# Mutations in a minibinder against a DUF1284 domain-containing protein

The starting design was a helical minibinder of 91 residues, modelled with its first two helices against a DUF1284 domain-containing protein from Hyphomicrobiales.

Target sequence: MTIRLRPHHLLCMLTYVGKGYSAAFVDNYDRIAARLSAGEDMLIVEGPDDICGPVADTDGSHCRTESVSTRDAQAAADAGALLGQTIRPGLALSLTGTQIEALRSAFRTGHIRPACAGCEWSALCTQIADGGYRDVRINVQASGSLSGAGTEKIHPRPADAAT

Starting binder sequence: QEFDFDLMDRVNENLDGDYALGKARMRIVQAILKRRALRSKRRKSKADRREIRALSREIRRLIRKFRRMARKRVKSKRNAREAVRLIREMA

Predicted complex (target, then binder):
Amino acid sequence: MTIRLRPHHLLCMLTYVGKGYSAAFVDNYDRIAARLSAGEDMLIVEGPDDICGPVADTDGSHCRTESVSTRDAQAAADAGALLGQTIRPGLALSLTGTQIEALRSAFRTGHIRPACAGCEWSALCTQIADGGYRDVRINVQASGSLSGAGTEKIHPRPADAAT
Amino acid sequence: QEFDFDLMDRVNENLDGDYALGKARMRIVQAILKRRALRSKRRKSKADRREIRALSREIRRLIRKFRRMARKRVKSKRNAREAVRLIREMA
């Protein structure tokens, strides 16, 4: 199963803290956030994506506007440069915990935020980033550090040390 | 704080999830979270305290605007009995 994501939501998701337009929007986004945090692949799409689902009728009109398409193109370019790959509709993408950390670091400094210039919620996202991303709902772990790394054996070790 | 968001959500749901109401809700969310961040500072300057008061006034203004928008939506919608009660409760 693959999450469909438009490019500028690669930036918006970094600061998602469980608040949104409605309870239905939040319920949907929380499910997507859990899937992304588990490392599920995403498909980069043009136009409305899975996050927009609960508001798609109104966003449907806006999803074809030049301003929204321009934000998607800008976000794809900026995120792509940071991640070292071309991001465009049709790309299957998965993000590691290290890549999410890199995106959040660049987001906090403003380096990848030109696409946010027209966003009504830009100040909220800045505040969340400045606060160290407290309460964000997307957290990708690099590995199952409490258990799985079976490096030694009977020895005191790495499950506890891996994190 | 949590019950305030729940009440706004219930109004919006009773009005078919109107996108304009959702945006109005998000403006309230933004102001509340900004005020919460300022209130949580260990040491607050005089400017911080002034901003907290200004945000409190802005939050009340935004809630009044949300209520006006919701009332306009009720006038154009026939299944809004619960929304009328909820809008009154937001006062």

On binder helix 1, F5 lay against target K19, while D9 and E13 met target A23. Helix 2 supplied most of the interface. Its Y19, K23 and M26 gathered around target Y21, its K23 and R27 formed salt bridges with target E120, and its Q30, L33 and K34 ran along the target helix bearing L124 and Q127. All structures and outcomes described here were computational predictions, not experimental measurements.

Each trial mutated the baseline, meaning the best binder up to that point.

## 1. Positions 9, 22 and 37

Mutating D to E at position 9, G to M at position 22 and A to L at position 37 made predicted binding much weaker. Binder D9 had rested on target A23, while G22 and A37 had only grazed target Y21 and Q127, respectively. The variant could not be placed reliably. All three residues grew, so crowding was plausible, but no single mutation could be blamed.

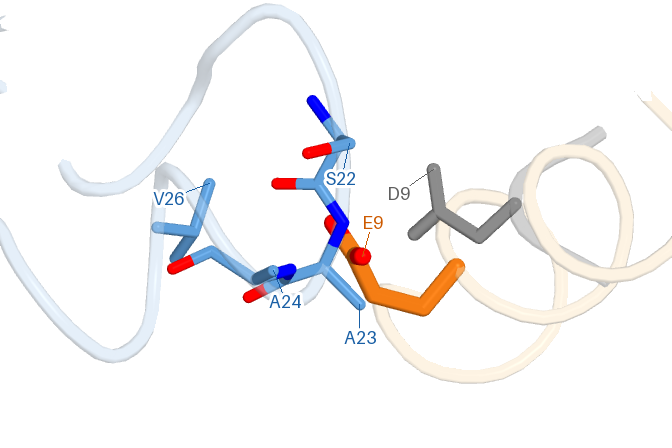
D to E at position 9, with the variant laid onto the earlier pose near target S22, A23, A24 and V26 (old side chain gray, new orange, target residues blue). Throughout, dashed lines are the polar contacts of just the one model drawn; the description keeps to bonds found in a majority of the models.

## 2. Position 19

With Y changed to T at position 19, predicted affinity decreased. The tyrosine had packed against target Y21 and V55, whereas the threonine variant had no dependable pose. A short, polar side chain probably covered this hydrophobic patch poorly.

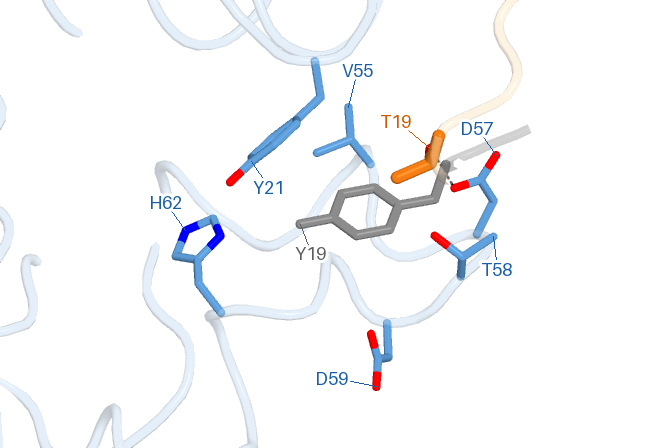
Y to T at position 19, beside target Y21, V55 and H62.

## 3. Position 37

Changing A to S at position 37 left predicted affinity essentially unchanged, and the starting design remained the baseline. Both side chains only brushed target Q127, suggesting that an added hydroxyl had little to engage at this edge of the interface.

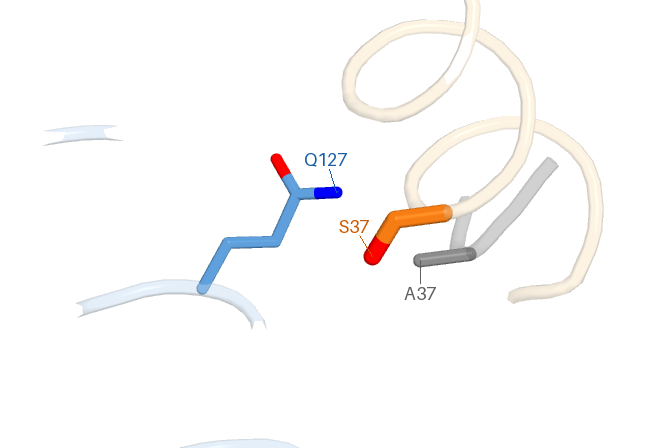
A to S at position 37, near target Q127.

## 4. Position 19

The mutation of Y to M at position 19 was superior by the score and was carried forward. Methionine preserved the packing on target Y21 and V55 and also reached target G60. Elsewhere, binder K23 gained packing against target E120, and binder D9 loosened from target A23. A flexible, nonpolar chain may have fitted between these target loops better than a rigid ring.

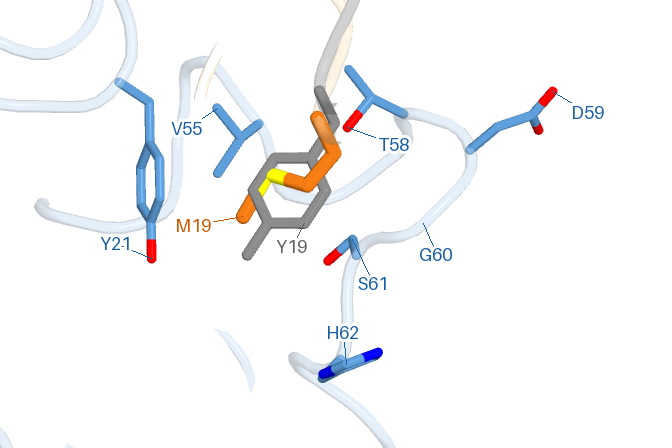
Y to M at position 19, among target Y21, V55 and G60.

## 5. Position 33

Predicted binding was about the same after mutation of L to A at position 33, so the baseline kept leucine. Binder L33 had packed against target L124 and made a backbone hydrogen bond to target Q127. Alanine scarcely reached either, while binder Q30 gained contact with target W121. Either the leucine contributed little in this pose or the new contact compensated.

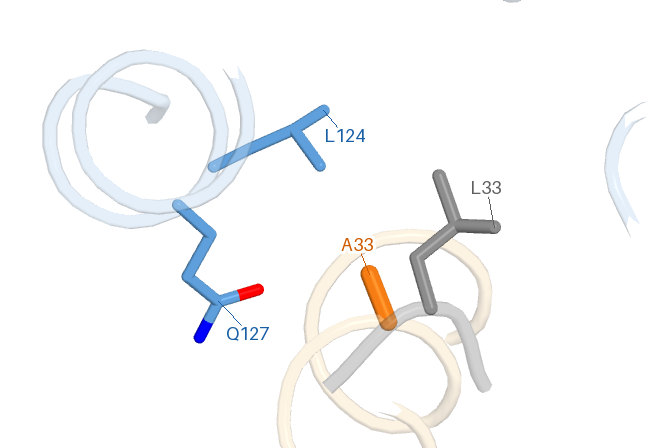
L to A at position 33, facing target L124 and Q127.

## 6. Positions 9, 13 and 27

Together, D to E at position 9, E to G at position 13 and R to K at position 27 were expected to reduce affinity sharply. Position 9 traded a marginal contact with target A23 for one with target K19, and position 13 lost its packing on target A23. Binder R27 had formed a salt bridge with target E120 and lain against target W121, but lysine only skimmed E120. The hydrogen bond from binder L33 to target Q127 also disappeared. Loss of the arginine contacts and destabilization of helix 1 by glycine were both plausible causes, which this trial could not separate.

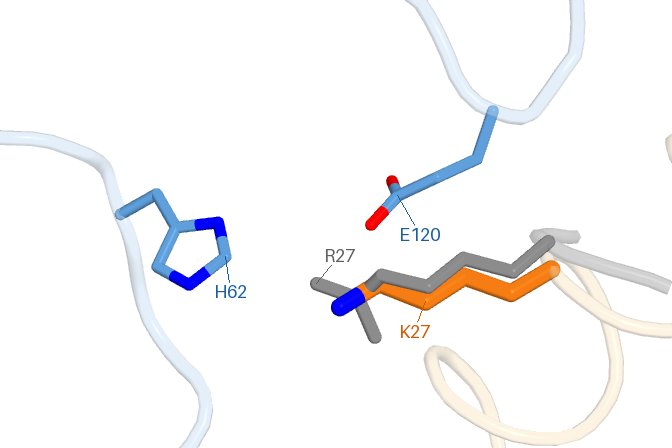
R to K at position 27, with the old binder laid onto the new pose near target H62 and E120.

## 7. Position 26

Mutation of M to V at position 26 produced a large decrease in predicted affinity. Methionine had spanned target G20, Y21 and W121, whereas valine met Y21, E120 and W121 in a shifted pose. Binder N12 lost its hydrogen bond to the target Y21 backbone, and binder K23 lost packing on target E120 and W121. New contacts, including a salt bridge from binder D9 to target K19, did not make up the difference. The shorter, branched valine probably could not fill the same space as methionine.

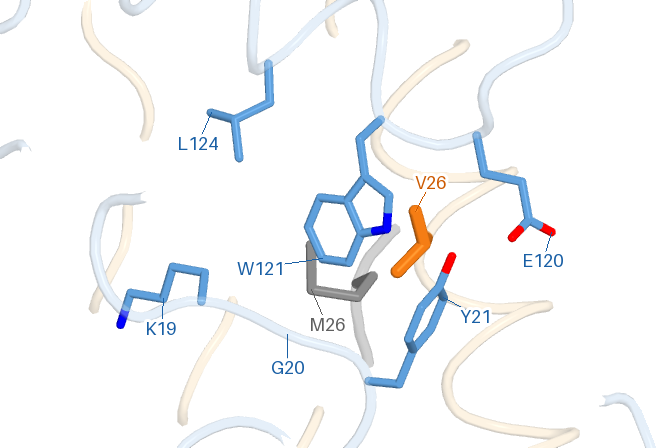
M to V at position 26, among target G20, Y21, E120 and W121.

## 8. Positions 12, 30 and 34

A variant combining N to M at position 12, Q to N at position 30 and K to Q at position 34 was far inferior by the score. Position 12 gave up its hydrogen bond to the target Y21 backbone. Position 30 left target L124 to pack on E120 and hydrogen bond to the A123 backbone, and position 34 exchanged packing on target Q127 for a faint contact with A123. The pose moved, with binder K23 and R27 both losing their packing on target W121. The cost could not be assigned to any one mutation.

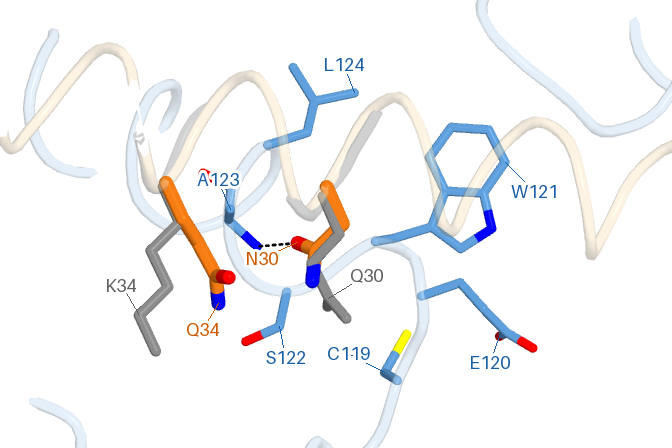
Q to N at position 30 and K to Q at position 34, with the old binder laid onto the new pose near target E120, A123 and L124.

## 9. Position 13

Switching E to R at position 13 made no appreciable difference to predicted binding and was not retained. Glutamate had rested against target A23, which arginine hardly touched. Tolerance of a charge reversal suggested that this position contributed little directly.

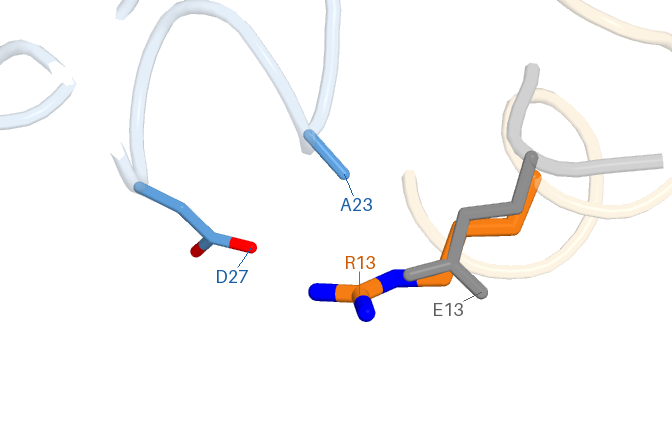
E to R at position 13, near target A23 and D27.

## 10. Position 19

Predicted binding became much weaker on mutating M to Q at position 19. Methionine had contacted target Y21, V55 and G60, but no reliable pose emerged with glutamine. Because the two side chains are similar in length, the result pointed to a need for nonpolar character as well as reach.

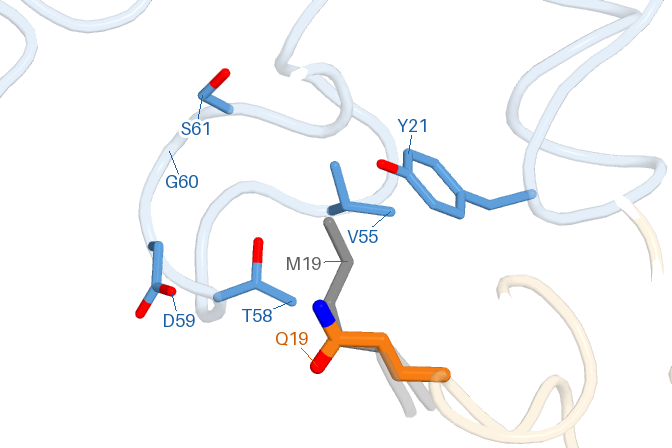
M to Q at position 19, beside target Y21, V55 and G60.

## 11. Position 30

On its own, Q to N at position 30 was expected to enhance affinity greatly, and the variant became the baseline. Glutamine had packed on target L124 and hydrogen bonded to its backbone. Asparagine, one methylene shorter, instead bonded to the target A123 backbone and lay against E120.

The binder shifted, so that its E2 formed a salt bridge with target R134, its F3 met target L124 and its F5 met target V17. Several contacts were lost, including the bond from binder N12 to target Y21. The shorter amide apparently favored a better overall seating. The same mutation had been present in trial 8, implicating one or both of its companions in that loss.

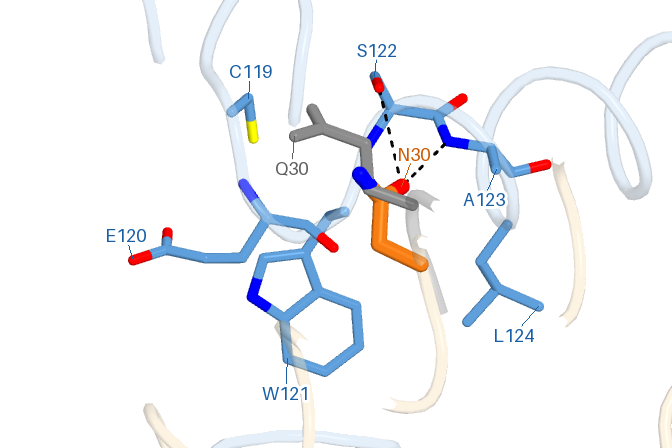
Q to N at position 30, with the old binder laid onto the new pose near target E120, A123 and L124.

## 12. Positions 2, 19 and 25

Predicted affinity decreased with E to Q at position 2, M to Q at position 19 and R to L at position 25. Position 2 lost its salt bridge with target R134. Position 19 kept target Y21 and V55 but lost F25, which methionine had reached in the new pose. Leucine at position 25 made no stable contact, removing a hydrogen bond to the target G20 backbone. The salt bridge between binder K23 and target E120 was among further losses. A penalty for glutamine at position 19 would agree with trial 10, although it was not isolated here.

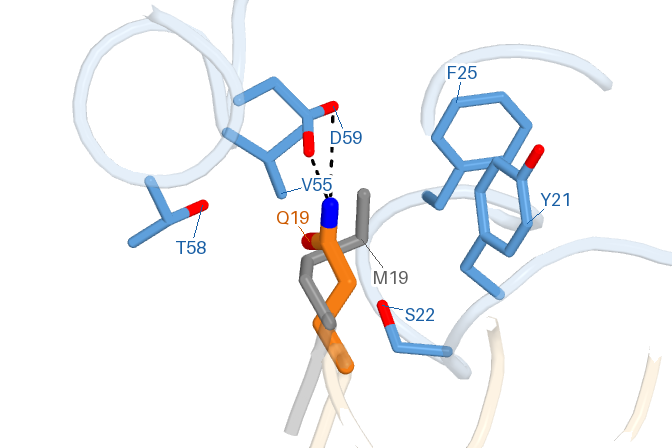
M to Q at position 19, among target Y21, F25 and V55.

## 13. Positions 18, 19 and 23

The combination of D to Q at position 18, M to H at position 19 and K to R at position 23 was inferior by the score. Position 18 lost a glancing contact with target Y21. Histidine retained target Y21 and V55 but exchanged F25 for S61. Arginine preserved the lysine's interactions with target Y21, H62 and E120 and added a hydrogen bond to the G60 backbone. Poorer hydrophobic packing at position 19 may have outweighed that bond, though the individual effects were unresolved.

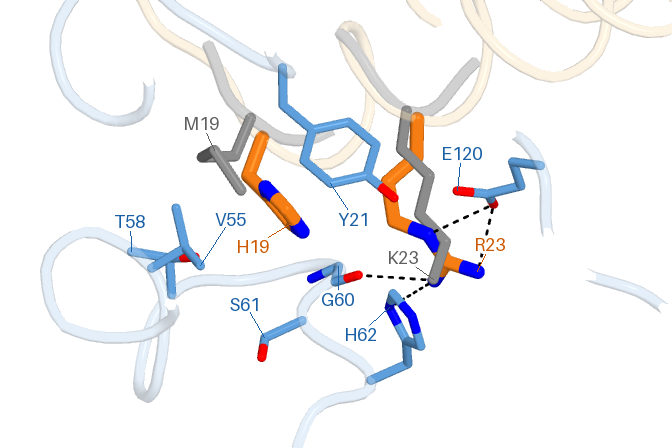
K to R at position 23 and M to H at position 19, near target Y21, V55, G60, H62 and E120.

## 14. Positions 5, 12 and 36

Mutating F to H at position 5, N to L at position 12 and R to N at position 36 increased predicted affinity, and all three entered the baseline. Binder F5 had packed on target V17, K19 and L124, whereas histidine made only light contacts. Position 12 exchanged a hydrogen bond to the target G20 backbone for packing on Y21 and S22. Position 36 had no lasting target contact before or after.

Binder K23 also gained contact with target G60, while binder E2 and F3 lost theirs with target R134 and L124. Added nonpolar cover for target Y21 was a plausible source of the gain, but no variant tested leucine alone.

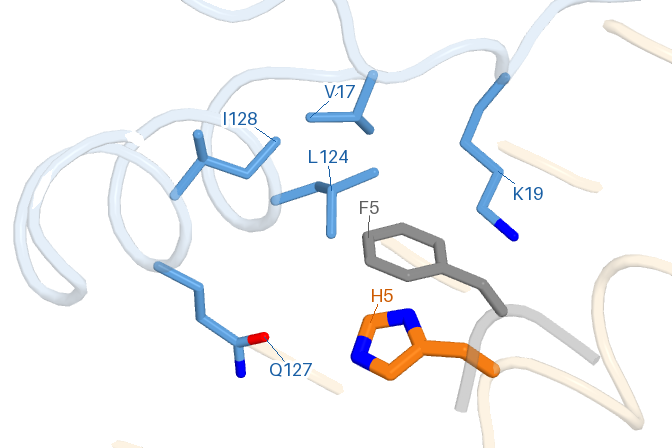
F to H at position 5, near target V17, K19, L124 and Q127.

## 15. Position 33

After mutation of L to F at position 33, predicted binding was far weaker. Both residues packed on target A123, L124 and Q127, although binder D9 lost its packing on target K19. These contacts did not explain so large a drop. Since alanine had been tolerated in the earlier pose, excess bulk was one possible cause.

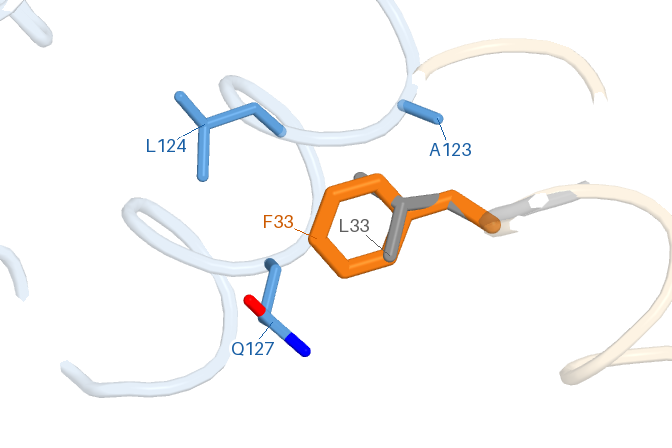
L to F at position 33, facing target A123, L124 and Q127.

## The final design and what the target favored

The best design came from trial 14 and was far superior to the start by the score.

Final binder sequence: QEFDHDLMDRVLENLDGDMALGKARMRIVNAILKRNALRSKRRKSKADRREIRALSREIRRLIRKFRRMARKRVKSKRNAREAVRLIREMA

It carried five mutations, giving H5, L12, M19, N30 and N36, and its interface was predicted with confidence.

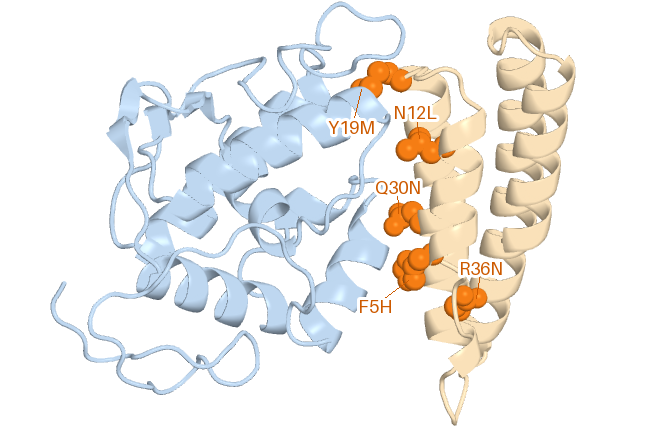
The whole final complex, with the target pale blue, the binder pale orange and side chains that differ from the start as orange spheres.

The predictions favored an interface carried by binder helix 2. Long, flexible, nonpolar side chains suited position 19, against target Y21, F25 and V55, and position 26, against target Y21, E120 and W121. Methionine was the best residue tried at both. Position 30 favored the short amide of asparagine, which in the final model hydrogen bonded to the backbone of target C119 and A123.

Around this core, binder L12 and K23 packed on target Y21, binder M8 packed on target K19, and binder R25 bonded to the target G20 backbone. Binder D9 and R73 formed salt bridges with target K19 and D59, respectively. None of these supporting positions was tested alone. Arginine at position 13 and serine at position 37 were tolerated without benefit.

The predictions disfavored polar replacements for methionine at position 19, the short, branched valine at position 26 and the bulky phenylalanine at position 33, where an aliphatic side chain sufficed.